User: The target is a nucleotidyltransferase from Microbacteriaceae.

Target sequence: MTTLIEPDIVALWLVDEVPVRLVWRGERWRASDVPTRIGSRPEDLWHPALTHPVEPWTGWRLQATSARGETLMFEVRQAGDGAWHLLRAFD

Starting binder: QPPLTPDARSGLRNFIIYYRRALRNGDPNFDAERAEEEFIEAFVDMGGLSEDEARRLIDEAVREILAQQ

Structure prediction before any mutation:
């Protein structure tokens, strides 16, 4: 049985629904390239009648630079409770 | 209370969710003062508030979060 590590949470500030800043592990990171969407959105026509909706998942990939000058790529997604989770951070 | 733009309302909501979850999870890397300062700066830079207004807004939000603990 593999032990799962809880994903980190981040705080995002978005402008027109696009992330421009985040806080992760007590450090502020600012978007330094154009963020791109990741993840799938629901297909069209989710329920023209009373069917089960599929919640859209919205995720982002962005390059961000800390106040100390470190730059990483971040992949984040918003969970159903509104929290933003870090999927991974890498060079 | 000064009126908030839609982006600022979203930012406040994201801050509150983050702050609550970080406290409940006991995140060893959570730095409450740093998170507050980052969002105060965002409110000033992009949210249309003065520094004093942003600080009061964040202080109020944190107070409410802690009262619900």

All structures and binding outcomes here are computed rather than measured.

How do the binder swaps A35T and E38N affect the bound state?

Advisor: It is predicted to be stabilised, so this mutant becomes the reference for further swaps. On binder helix 2, Glu38 forms salt bridges with target Arg21 and Arg28. Asn38 gives these up but stays against Arg28 and hydrogen-bonds to the backbone of target Gly26. Thr35 brushes target Val23 and Gly26, where alanine has no lasting contact. Either swap could supply the gain.

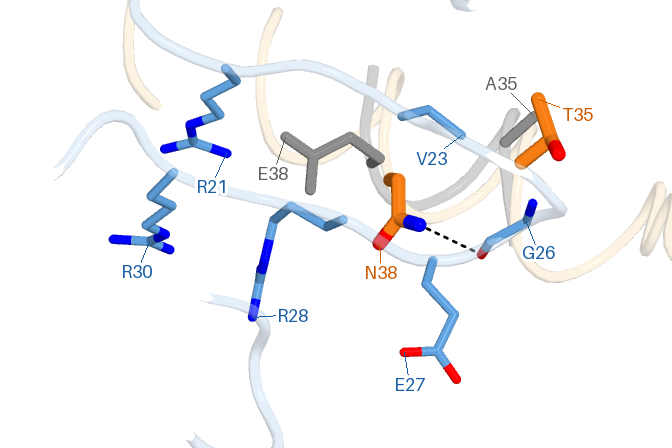
E38N and A35T, with old side chains gray, new ones orange and target residues blue, including Arg21, Val23, Gly26 and Arg28. Dashes in these pictures mark polar contacts in a single prediction; the text goes by what most predictions agree on, which may be fewer bonds.

User: True or false: with A8V and A22I, the binder no longer binds as well as the reference.

Advisor: True, it is predicted to bind far less well. On helix 1, Val8 only grazes target Trp13, as alanine does, while Ile22 presses more fully against target Ile9. Binder Asn29 loses contact with target Arg25, but these small changes hardly explain the drop.

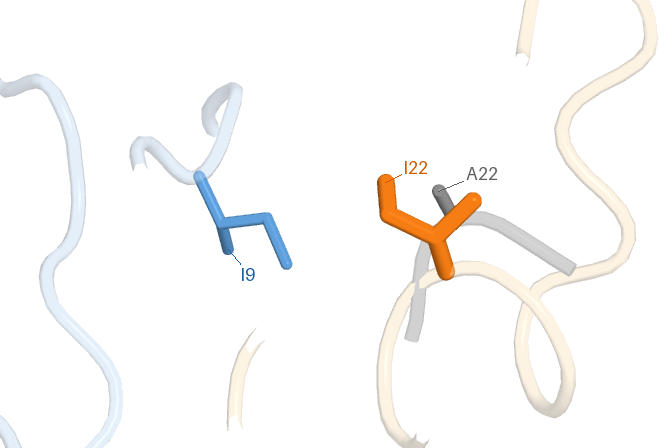
A22I beside target Ile9.

User: Should the M46Y mutant bind worse than the reference?

Advisor: No, it is predicted to bind better and becomes the reference. On helix 2, Tyr46 keeps methionine's contacts with target Trp13, Val20 and Arg21 and also reaches Val15. The broad ring probably covers this largely hydrophobic patch more fully. Binder Asn25 also meets target Glu6.

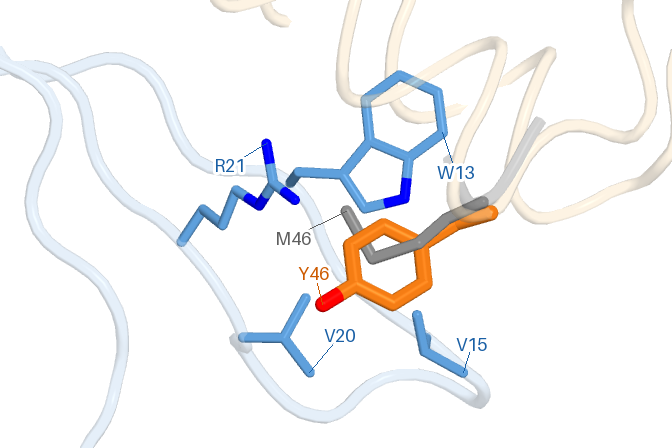
M46Y with target Trp13, Val15, Val20 and Arg21.

User: What do D7H and D45Y do to the bound state?

Advisor: It is strongly destabilised in the prediction. On helix 1, His7 still rests on target Val15 but lacks aspartate's hydrogen bond to the backbone of target Asp16. On helix 2, Tyr45 forfeits the salt bridge to target Arg21 and finds no steady partner. Either swap could be responsible.

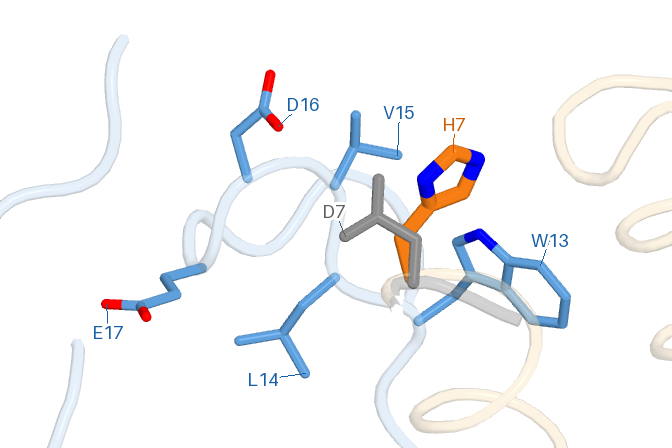
D7H near target Val15 and Asp16.

User: True or false: D7V alone weakens binding.

Advisor: True, predicted binding is far weaker than the reference's. Val7 touches target Trp13 as well as Val15, but loses the bond to the Asp16 backbone. Neither removing a like charge near target Asp16 nor gaining salt bridges elsewhere compensates, which suggests aspartate offers something that hydrophobic contact cannot replace.

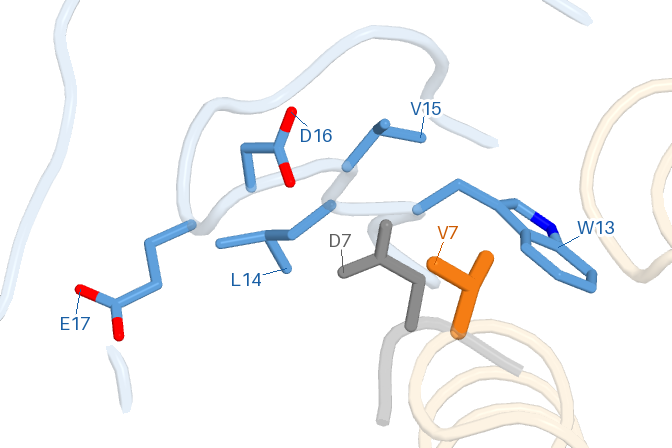
D7V near target Trp13, Val15 and Asp16.

User: Should the mutant with Y18G and F43V bind worse than the reference?

Advisor: Yes, it is predicted to be far worse. In the reference, Tyr18 on helix 1 lies across target Ile9, Val10, Ala11 and Val23, and Phe43 on helix 2 meets target Trp13. Removing both rings plausibly costs packing, but the mutant cannot be placed reliably, so its contacts are unknown.

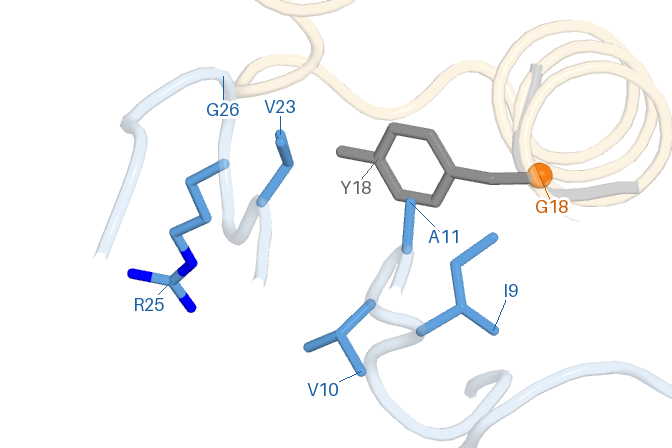
Y18G laid onto the reference pose, with target Ile9, Val10, Ala11 and Val23.

User: How would you characterise the impact of A22M on the bound state?

Advisor: It is predicted to be essentially unaltered, so the reference stays. Met22 on helix 1 settles against target Ile9, which alanine scarcely reaches, yet the extra contact brings no evident benefit.

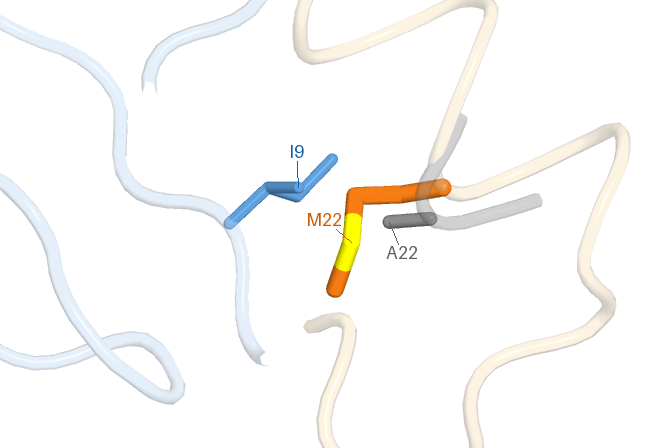
A22M beside target Ile9.

User: True or false: with D7N and D45E, binding falls below the reference.

Advisor: True, it is predicted to fall far below. Asn7 keeps both the contact with target Val15 and the bond to the Asp16 backbone. Glu45 keeps the salt bridge to target Arg21 and adds one to Arg30. Binder Asn25 leaves target Glu6, but the contacts offer no clear explanation.

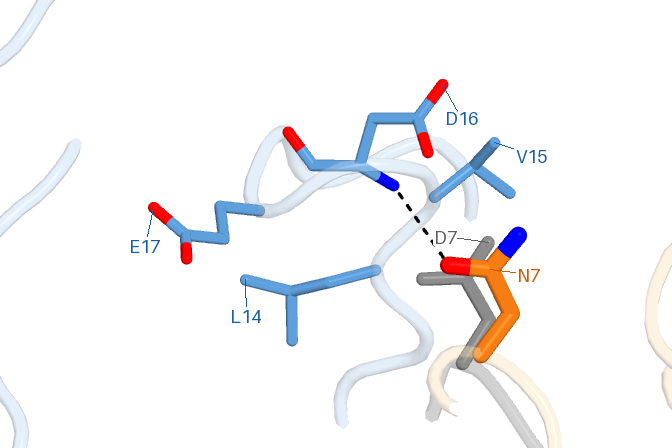
D7N near target Val15 and Asp16.

User: Should F39I with Y46L bind worse than the reference?

Advisor: No, predicted binding is about the same, and neither swap is kept. On helix 2, Ile39 retains target Val23 but loses Ala11 and Trp13, while Leu46 retains only target Trp13. New contacts may compensate, including binder Ala8 against target Trp13 and a salt bridge from binder Arg34 to target Glu27.

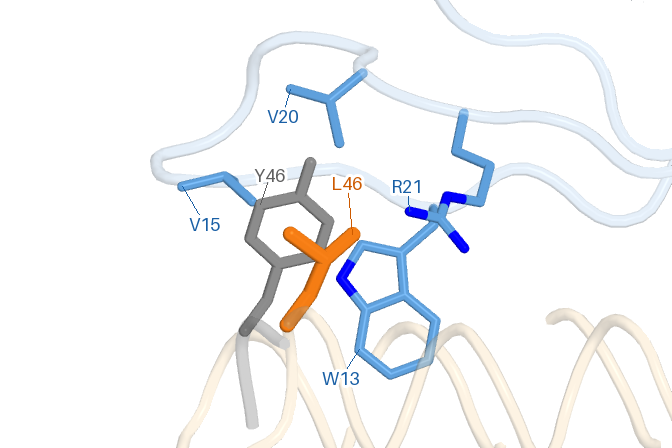
Y46L with target Trp13, Val15, Val20 and Arg21.

User: How does D45E alone affect the bound state?

Advisor: Its computed stability hardly changes, so Asp45 stays. The longer glutamate bridges to target Arg30 as well as Arg21, without net benefit. This points to D7N as the likely cause of the earlier pair's drop, and suggests that preserving the hydrogen bond at binder position 7 is not enough.

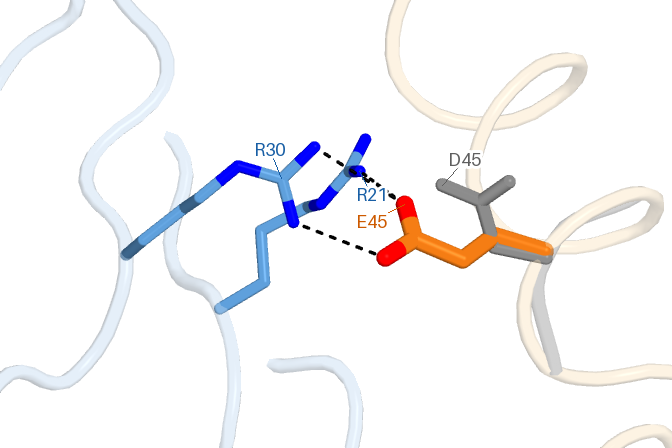
D45E with target Arg21 and Arg30.

User: True or false: with Y18H and Y46I, the binder binds less well than the reference.

Advisor: True, far less well in the prediction. His18 hydrogen-bonds to the backbone of target Val10 but no longer reaches Val23. Ile46 keeps target Trp13 and Arg21 but loses Val15 and Val20. Binder Asp27 also sits near the like-charged target Asp8. Reduced packing and repulsion may both contribute.

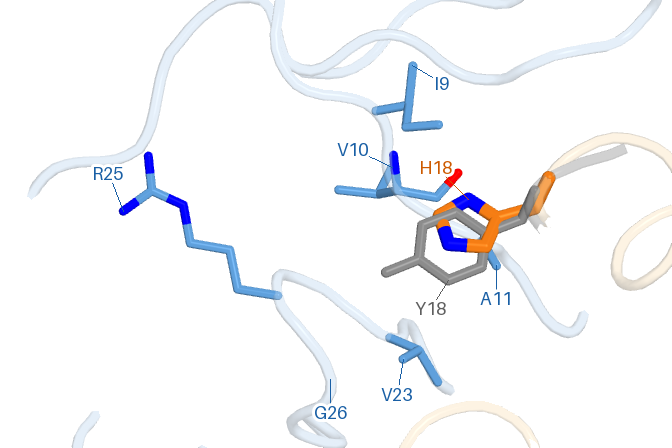
Y18H with target Ile9, Val10, Ala11 and Val23.

User: Should I expect worse binding from I17K with F43W?

Advisor: Yes, it is predicted to be much worse than the reference. Ile17 on helix 1 ordinarily sits against target Gly82 and Ala83, and Phe43 against target Trp13. Added charge at the first site or bulk at the second could interfere, but there is no dependable pose to show it.

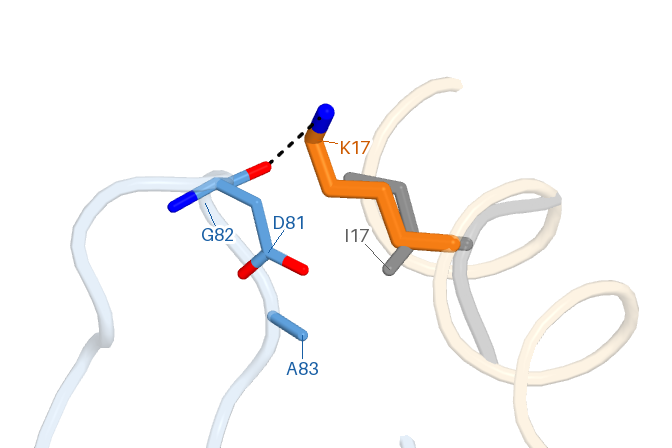
I17K near target Asp81, Gly82 and Ala83.

User: What is the impact of Y18M on the bound state?

Advisor: It is predicted to be greatly destabilised. Met18 keeps target Ile9 and Ala11 but loses Val10 and Val23. This single swap suggests that tyrosine's wide, rigid ring spans the patch better than a flexible chain, consistent with the glycine and histidine mutants.

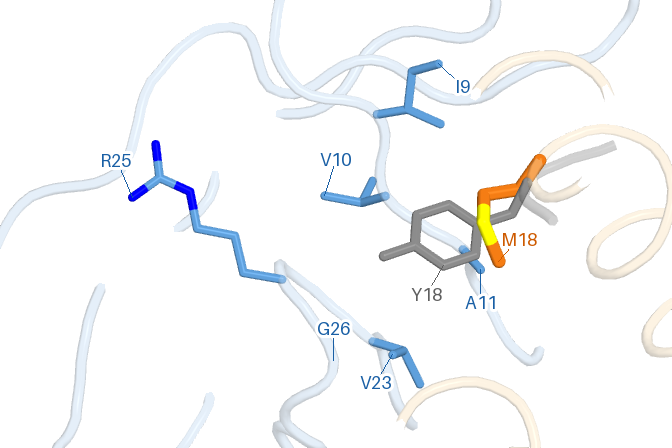
Y18M with target Ile9, Val10, Ala11 and Val23.

User: True or false: D7Y with E41Y binds less well than the reference.

Advisor: True, by a wide predicted margin. The swaps remove Asp7, with its bond to the target backbone, and Glu41 on helix 2, which pairs with target Arg21, Arg28 and Arg30. Tyrosine cannot form those salt bridges, but the mutant's placement is too uncertain to describe new contacts.

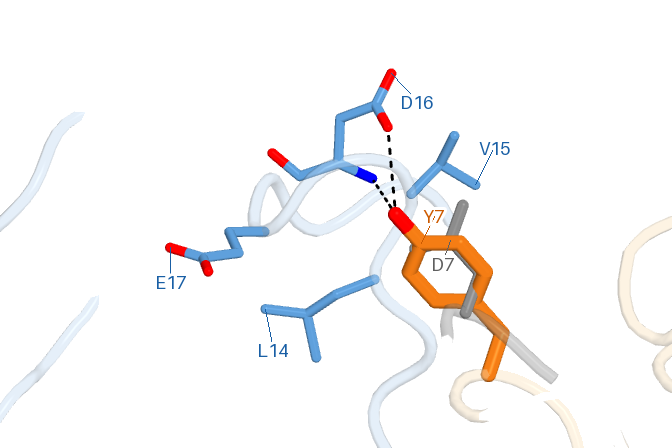
D7Y near target Val15 and Asp16.

User: Should the mutant with N29Y and A42V bind worse?

Advisor: Yes, it is modelled as far worse than the reference. In the binder's loop, Tyr29 touches target Arg25, as asparagine does. On helix 2, Val42 keeps target Trp13 and adds Arg21, which loses its salt bridge to binder Glu41. Crowding of that arginine is possible, though neither swap is isolated.

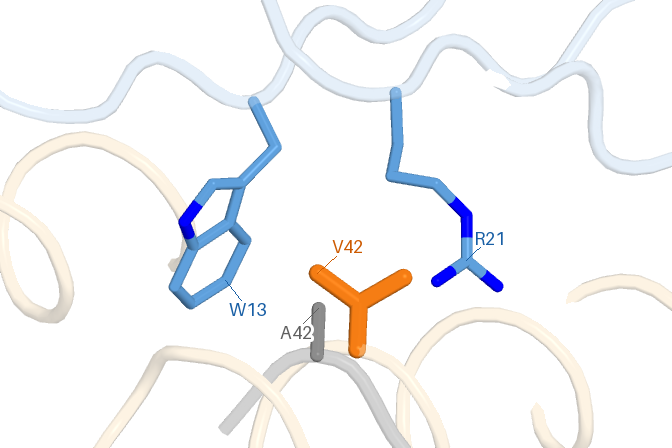
A42V with target Trp13 and Arg21.

User: How would you characterise the bound state with A8N and N14A?

Advisor: It is predicted to be stabilised, and this mutant becomes the reference. On helix 1, Asn8 hydrogen-bonds to target Trp13, which alanine only skims. Ala14 gives up asparagine's bond to the backbone of target Leu12 and nestles against target Ala11. The pose shifts: binder Asp7 leaves target Val15 and Asp16 to touch Trp13 and bond to the Leu14 backbone, while binder Arg13 meets target Asp81. The gain may come from this new seating as a whole.

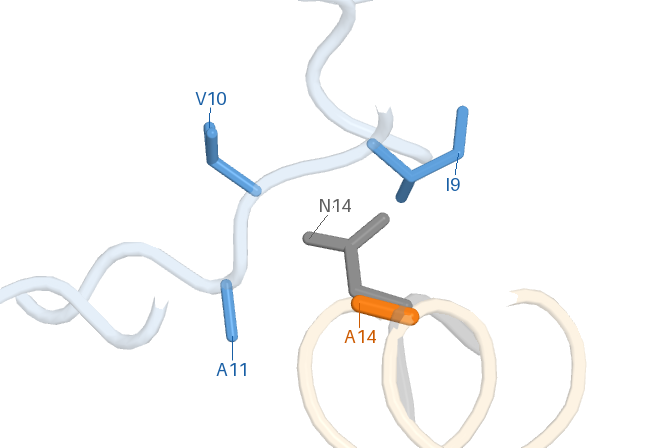
N14A with target Ile9, Val10 and Ala11, the old binder laid onto the new pose.

User: True or false: with A42D and R56Q, the binder falls short of this reference.

Advisor: True, it is predicted to bind less well. Asp42 keeps target Trp13 and adds salt bridges to target Arg21 and Arg28. However, binder Asp7 and Asn8 lose their hydrogen bonds to the target, and binder Arg34 its bridge to target Glu27, which may outweigh the gains. Position 56 on helix 3 has no lasting target contact either way.

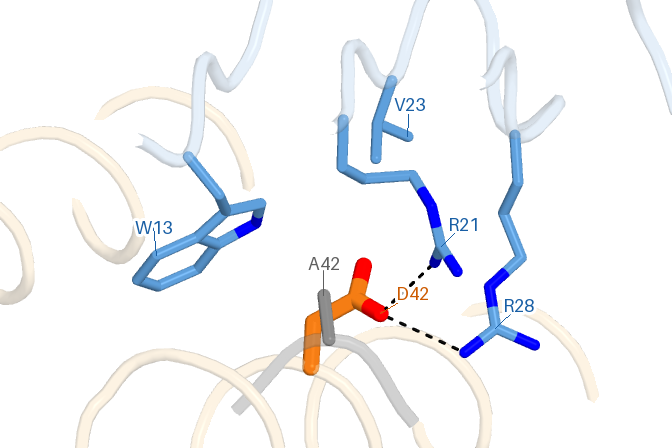
A42D with target Trp13, Arg21 and Arg28.

User: Should F39H with F43A bind worse than the reference?

Advisor: No, it is expected to bind about equally, and the reference stays. His39 keeps target Val23 but loses Ala11 and Trp13, and Ala43 hardly reaches that tryptophan. Gains elsewhere, including a salt bridge from binder Arg21 to target Asp8, may offset the lost packing.

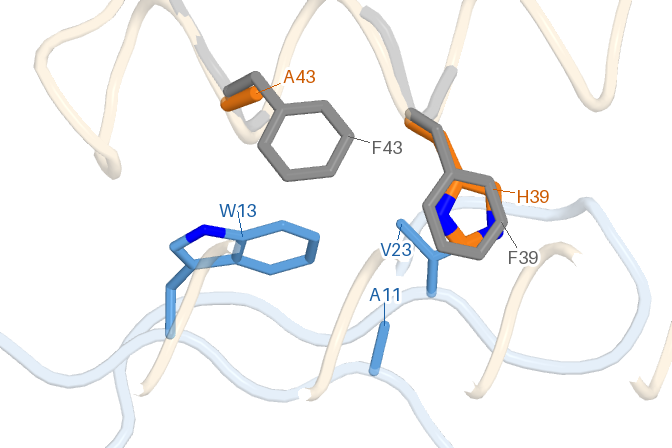
F39H and F43A with target Ala11, Trp13 and Val23.

User: Which design is best overall?

Advisor: The one carrying A8N, N14A, A35T, E38N and M46Y. It is predicted to bind far better than the start, with a confidently modelled interface.

Final binder: QPPLTPDNRSGLRAFIIYYRRALRNGDPNFDAERTEENFIEAFVDYGGLSEDEARRLIDEAVREILAQQ

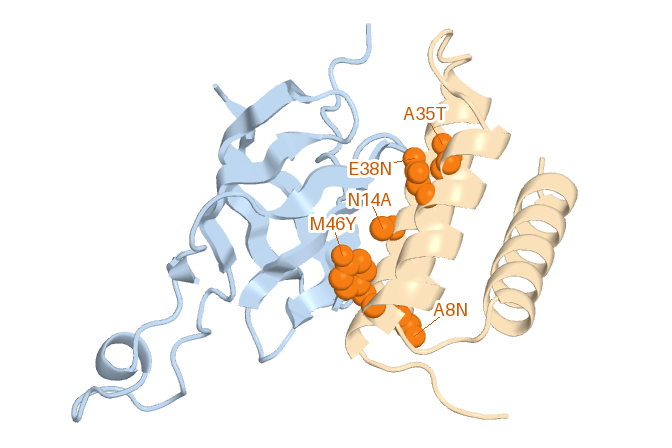
The final complex, with the target pale blue, the binder pale orange and side chains that differ from the start as orange spheres.

User: What does this target want from a binder?

Advisor: On binder helix 1, the predictions favor aspartate at 7 and tyrosine's large ring at 18, since every mutant replacing either fares far worse. In the final pose, Asp7 bonds to the backbone of target Leu14, while Tyr18 lies against target Arg25 and Gly26 and bonds to the Arg25 backbone. Polar Asn8 and small Ala14 are favored as a pair.

On helix 2, they favor Thr35 with Asn38 beside target Gly26, and Tyr46 over target Trp13, Val20 and Arg21. Binder Phe39 and Phe43 also meet that tryptophan, though the rings at 39, 43 and 46 are each replaceable in certain pairs.

The predictions argue against replacing binder Asp7 or Tyr18. More tentatively, they favor keeping hydrophobic Ile17, acidic Glu41 and small Ala42, whose swaps appear only in pairs. Avoid adding bulk or salt bridges for their own sake, as neither A22M nor D45E improves predicted binding.